Interviewer: What surface does this binder cover?

Designer: A patch of adenosylhomocysteine nucleosidase from Porphyromonas, where helices offer a mix of nonpolar and charged side chains, and neighboring strands and loops add more charges and exposed backbone. Every structure and outcome here is a computed prediction, with no experimental check behind it.

Interviewer: The target sequence is: MFPSIVLLCAMSKERMAIHSAIEALAPAVKLVERTLVEEKPFASYRYTLRIEGHQTEWTFHLLETGIGKVHAALATQLAIVRYQPQLLVNVGVSGGLYAGAQVGDLCLSTAYRYHDVWCGEGNERGQVQGMPAQYSADATAMATVAKQLRIPLHEGLLLCGDTFIPEADHLRAFAQQYPDLVAVDMESAAIAQTAYLYHTPLVSLRIVSDTPLTSQDHSKQYASFWQQRASALAPFADAMRIICTLAGSL

The starting minibinder, 65 residues long, is: MINLQNVTEEELEALFEEFTFSKDTEKKDEKTGLTALEEEKRLFKQKIQRAKNAGNTDPAFLDYM

Each variant is compared with the incumbent, the best design so far. What happens with binder Leu43 to Val and Leu62 to Tyr?

Designer: Leu43, in helix 2, rests against target Glu39, while Leu62, in helix 3, grazes target Lys13. The modelled interaction gets weaker. The variant has no reliable placement, so contacts cannot tell us why.

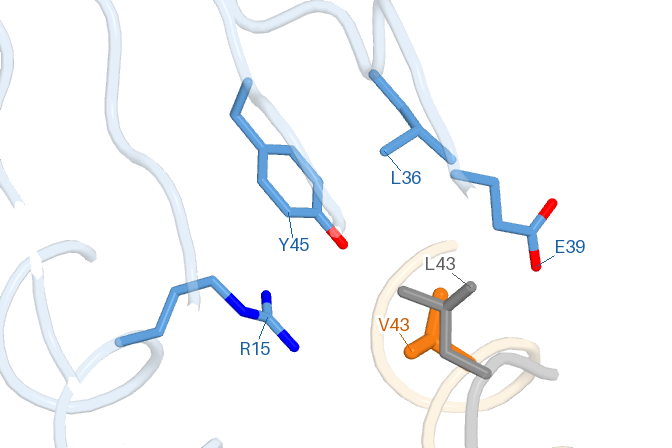
Leu43 to Val near target Glu39 and Tyr45, with the old side chain gray, the new one orange and target residues blue. Only one of the repeated predictions is pictured each time, with dashes for its possible hydrogen bonds; the text counts only contacts that most of the models share.

Interviewer: And Leu43 to Val with Leu62 to Glu?

Designer: The same contacts with target Glu39 and Lys13 are at stake. Predicted affinity falls, and the pose is again uncertain. The shared valine is a suspect, being shorter than leucine and less suited to helices, but neither variant isolates it.

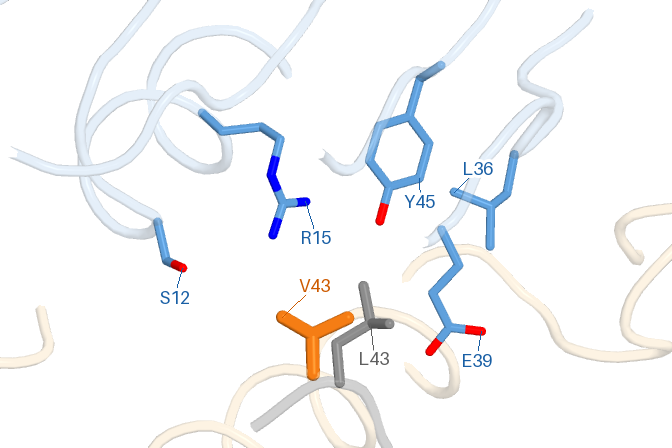
Leu43 to Val beside target Ser12, Arg15, Leu36, Glu39 and Tyr45.

Interviewer: What about Thr20 to Trp with Leu43 to Arg?

Designer: Thr20, in the loop after helix 1, brushes target Met16, and Leu43 meets target Glu39. Predicted affinity is about level, so the start remains the incumbent. Trp20 lies against target Met16 and His19. Arg43 forms a salt bridge with target Glu39 and a hydrogen bond to target Tyr45, but sits near target Arg15. That repulsion, along with contacts lost elsewhere, may cancel the gains.

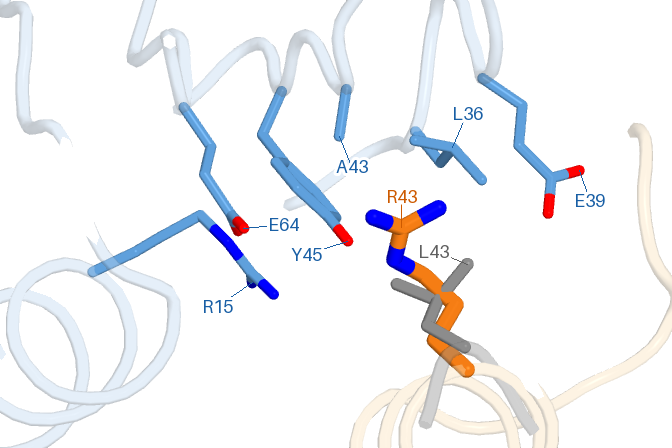
Leu43 to Arg among target Arg15, Glu39 and Tyr45.

Interviewer: How does Phe19 to Trp with Thr20 to Ile fare?

Designer: Phe19, in helix 1, sits against target Ser12 and Met16, and Thr20 just reaches that methionine. This variant is less likely to bind, by the model, and has no dependable pose. Tryptophan may fit the phenylalanine site poorly, though the isoleucine could also matter.

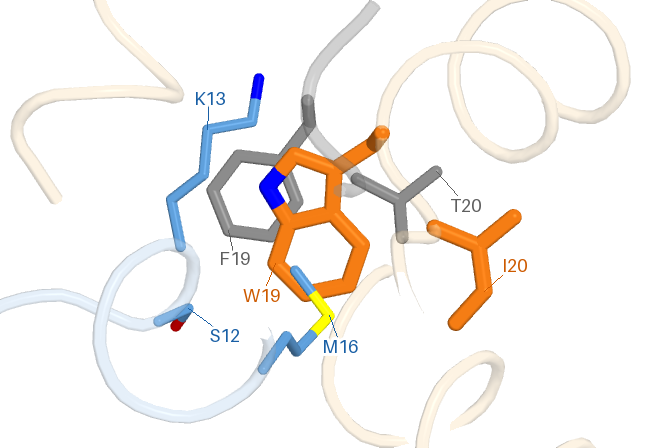
Phe19 to Trp and Thr20 to Ile beside target Ser12, Lys13 and Met16.

Interviewer: Take Phe21 to Thr with Asp29 to Arg.

Designer: Both are loop residues. Phe21 nestles among target Met16, Ala17, Ser20, Trp226, Arg229, Ala232 and Leu233, while Asp29 skims target Arg34. The modelled interface deteriorates, leaving no clear placement. Small, polar threonine probably cannot fill that largely nonpolar pocket, and arginine near Arg34 may add repulsion.

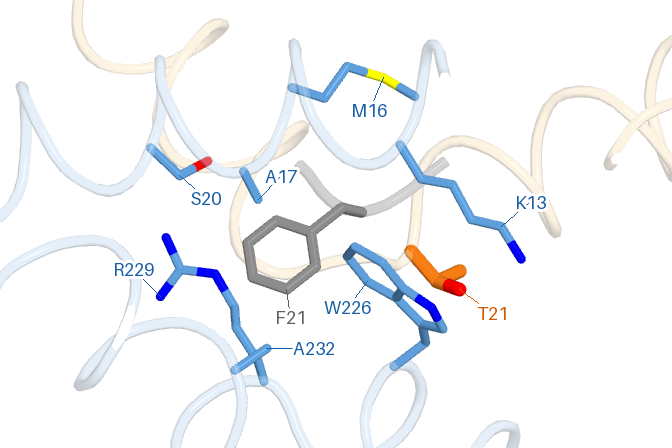
Phe21 to Thr, laid onto the earlier design's pose, near target Met16, Trp226 and Arg229.

Interviewer: And Phe21 to His with Gln46 to Phe?

Designer: Phe21 occupies that pocket, and Gln46, in helix 2, hydrogen-bonds to target Glu39. The pair is expected to reduce affinity. With no trustworthy pose, I can only infer that histidine is too polar for the pocket, or that phenylalanine sits badly beside the glutamate.

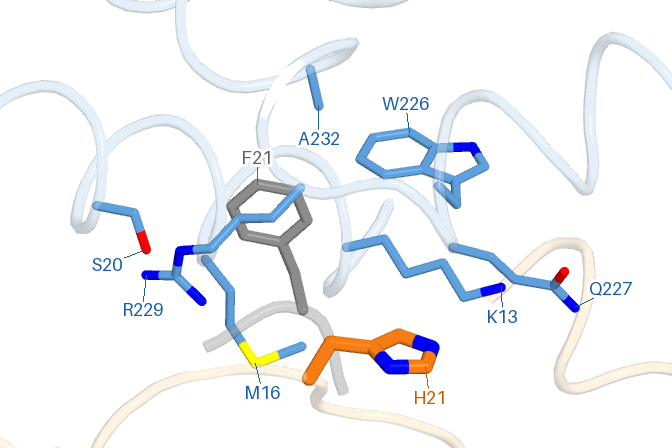
Phe21 to His near target Met16, Ser20, Trp226 and Arg229.

Interviewer: What of Phe19 to Gln with Phe21 to Leu?

Designer: Both rings touch target Met16, with Phe19 also on Ser12 and Phe21 in the pocket. Predicted affinity falls, and the binder's position is unresolved. Removing both rings may cost too much nonpolar contact, but the blame cannot be divided between them.

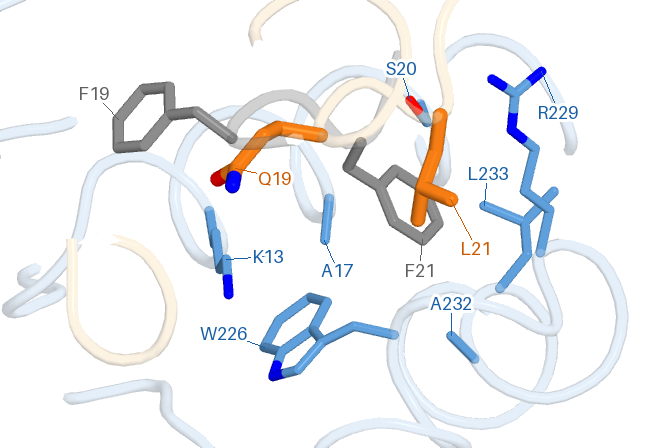
Phe21 to Leu and Phe19 to Gln, with target Lys13, Ala17, Ser20 and Trp226.

Interviewer: How about Thr25 to Ser with Ala36 to Asp?

Designer: Thr25, in the loop, lightly touches target Glu23. Ala36, in helix 2, is just within reach of target His19 and Arg34. The modelled interaction gets weaker. There is no firm pose to explain it, and the start is still the incumbent.

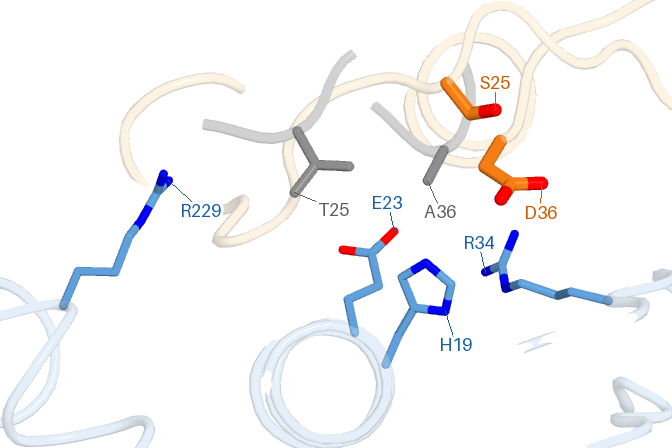
Ala36 to Asp and Thr25 to Ser, with target His19, Glu23 and Arg34.

Interviewer: What comes of Lys27 to Arg with Glu30 to Pro?

Designer: In the same loop, Lys27 grazes target Leu31, and Glu30 has no lasting contact. Predicted affinity rises, making this the incumbent. Arg27 lies on target Leu31 and hydrogen-bonds to the backbone of Leu31 and Val32, while Pro30 meets target Glu33. Binder Asp24 also gains a hydrogen bond to target His19, though it nears the like charge of Glu23. Arginine's hydrogen-bond donors and proline's rigidity may both help seat the loop along the strand.

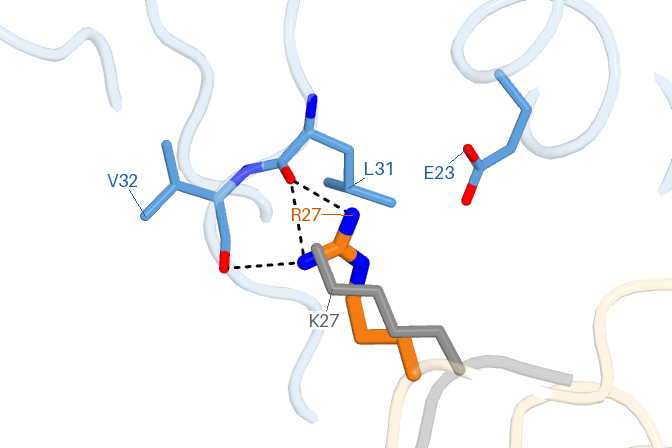
Lys27 to Arg, with the old binder laid onto the new pose, near target Glu23, Leu31 and Val32.

Interviewer: From there, Phe19 to Tyr with Arg27 to Lys?

Designer: Phe19 covers target Ser12 and Met16, and Arg27 holds the backbone of target Leu31 and Val32. The modelled interface deteriorates sharply, and no pose is convincing. Tyrosine's hydroxyl may be unwelcome there, and lysine may not reproduce arginine's hydrogen bonds.

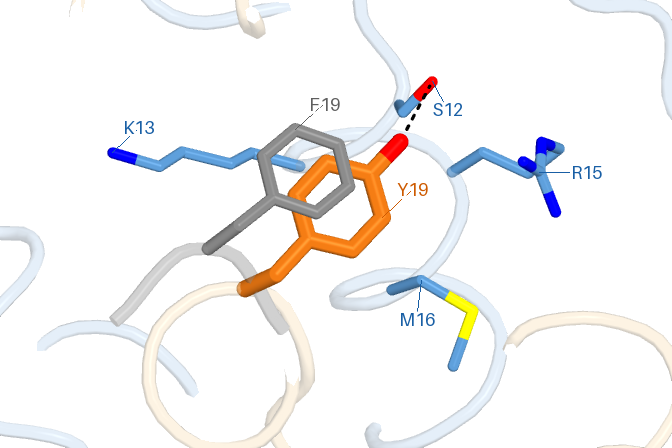
Phe19 to Tyr beside target Ser12, Lys13, Arg15 and Met16.

Interviewer: What about Phe21 to Leu with Ser22 to Val?

Designer: Phe21 fills the pocket by target Met16 and Trp226, while its loop neighbor Ser22 now only brushes target Met16, His19 and Ser20. The modelled interaction gets much stronger, and both swaps carry forward. Leu21 contacts target Lys13, Met16, Ala17 and Trp226, and its backbone hydrogen-bonds to target Ser20. Val22 settles onto target Met16 and His19, and binder Phe19 gains target Lys13. Together they plausibly cover this helix better. The earlier Leu21 variant lacks both Phe19 and Val22, as well as Arg27 and Pro30, which may explain the difference.

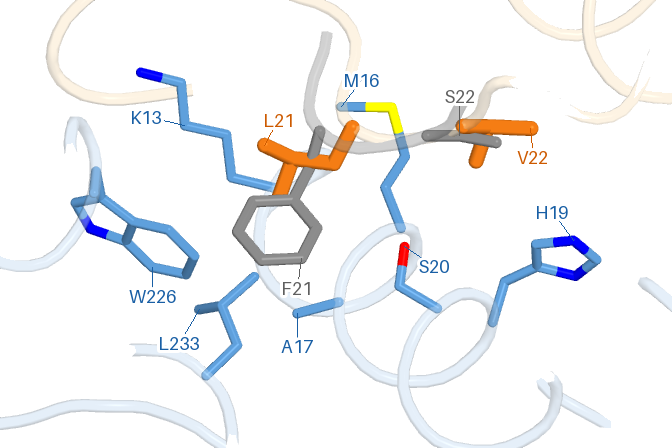
Phe21 to Leu and Ser22 to Val among target Lys13, Met16, His19 and Trp226.

Interviewer: And Lys31 to Arg with Met65 to Tyr?

Designer: Lys31, in the loop, touches target Thr35 and hydrogen-bonds to the backbone of Val37. Met65, the binder's terminal residue, pairs backbone to backbone with target Ser12 and Lys13. Predicted affinity hardly moves, so the incumbent stays. Arg31 contacts target Thr35 and Val37 and bonds to the backbone of Leu36, apparently an even trade. Tyr65 keeps the backbone bonds, which need no particular side chain.

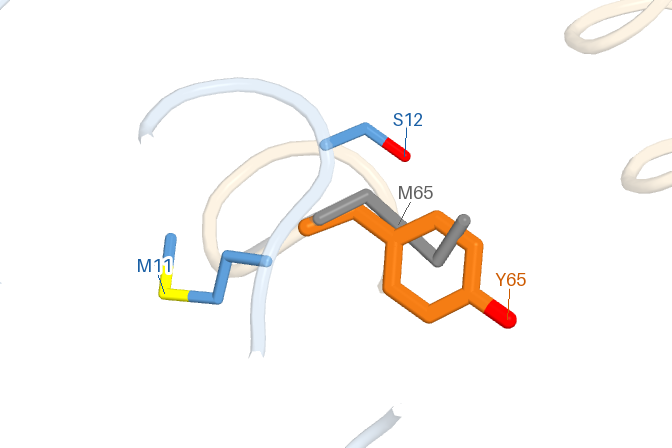
Met65 to Tyr beside target Met11 and Ser12.

Interviewer: How does Ala36 to Asp with Gln46 to Ala do?

Designer: Ala36 now rests on target Arg34, and Gln46 hydrogen-bonds to target Glu39. The pair is expected to enhance affinity, and this becomes the incumbent. Asp36 forms a salt bridge with target Arg34 and a hydrogen bond to His19, which may outweigh the nearby negative charge of target Glu23. Ala46 scarcely reaches the glutamate. Since Asp36 also appears in an earlier losing variant, any benefit seems to depend on its surroundings, and Ala46 may contribute.

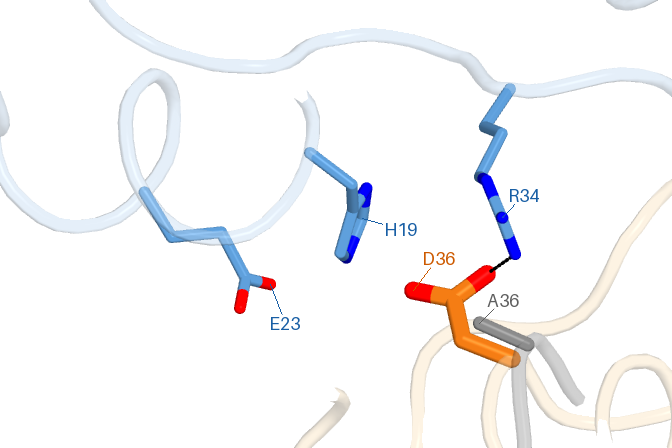
Ala36 to Asp among target His19, Glu23 and Arg34.

Interviewer: Take Glu40 to Asn with Arg42 to Ala.

Designer: Both form salt bridges from helix 2, Glu40 with target Arg15 and Arg34, and Arg42 with target Glu39. Glu40 also touches target Met16. Predicted affinity falls steeply, with no settled pose. Losing the complementary charges is the likely cause.

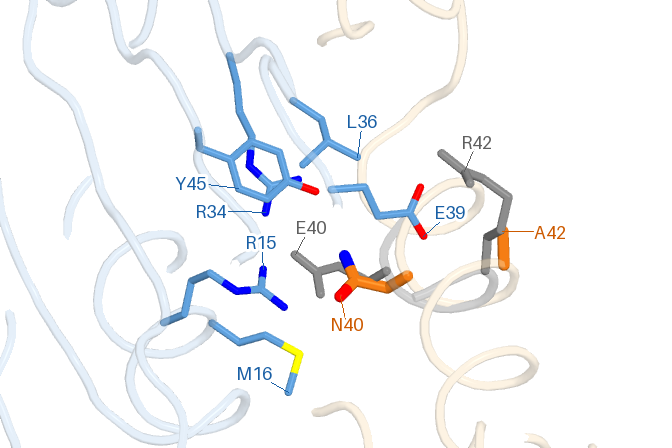
Glu40 to Asn and Arg42 to Ala, laid onto the earlier design's pose, near target Arg15, Arg34 and Glu39.

Interviewer: And Glu40 to Tyr with Lys47 to Gln?

Designer: Glu40 bridges those target arginines, and Lys47, further along helix 2, pairs with target Glu64. By the model, this variant is far less likely to bind. Tyr40 lies against target Arg15, Met16 and His19 and hydrogen-bonds to target Tyr47, while binder Gln47 bonds to target Ser12. These neutral contacts apparently cannot replace the salt bridges.

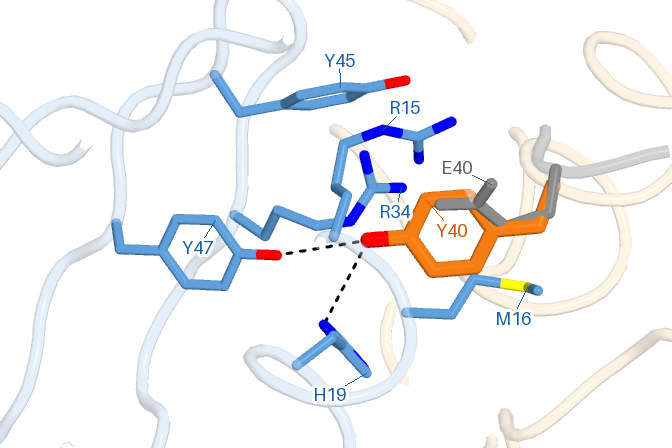
Glu40 to Tyr among target Arg15, Met16, His19, Arg34 and Tyr47.

Interviewer: What about Arg42 to His with Met65 to Gln?

Designer: Arg42 pairs with target Glu39, and Met65 makes a backbone hydrogen bond with target Ser12. The modelled interaction is essentially unchanged, so neither swap is kept. His42 touches and hydrogen-bonds to the same glutamate, perhaps standing in for the salt bridge. Gln65 has no persistent contact, suggesting that the terminus matters little.

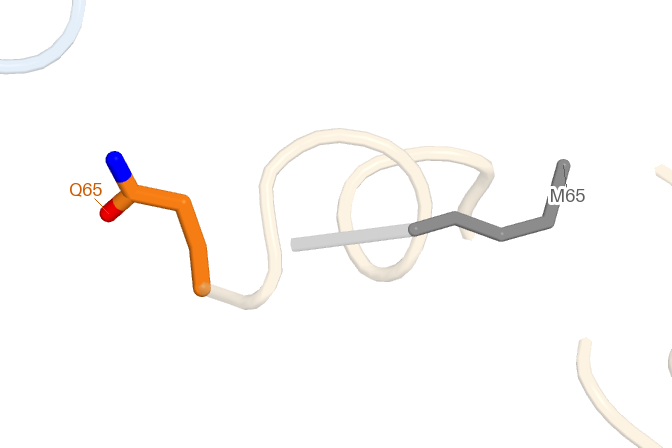
Met65 to Gln, with the old binder laid onto the new pose and no target residue close enough to draw.

Interviewer: Which design is best overall?

Designer: The one carrying Phe21 to Leu, Ser22 to Val, Lys27 to Arg, Glu30 to Pro, Ala36 to Asp and Gln46 to Ala. Its modelled interaction is far stronger than the start's, and its interface is confidently predicted.

Its sequence is: MINLQNVTEEELEALFEEFTLVKDTERKDPKTGLTDLEEEKRLFKAKIQRAKNAGNTDPAFLDYM

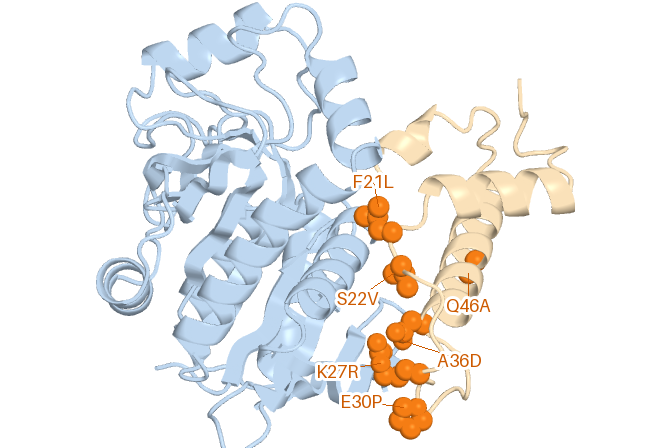
The whole final complex, with the target pale blue, the binder pale orange and side chains that differ from the start as orange spheres.

Interviewer: So what does this target want from a binder?

Designer: The predictions favor nonpolar cover around target Met16, supplied by binder Phe19, Leu21 and Val22. Along the target's strand, they favor Arg27 and Pro30 together, with Arg27 ending up on target Leu31 and paired with target Glu23. In helix 2, they favor matched charges: Asp36 and Glu40 facing target Arg34, Glu40 also reaching Arg15, and Lys47 facing target Glu64. Binder position 42 appears to accept another hydrogen-bonding side chain, position 46 can be small, and position 65 is tolerant.

Because the swaps come in pairs, advice on any single position is an inference. Still, the predictions argue against replacing Phe19, putting polar residues at 21 or shortening Leu43 to valine, and strongly against trading helix 2's salt bridges, including those of Glu40, for neutral side chains.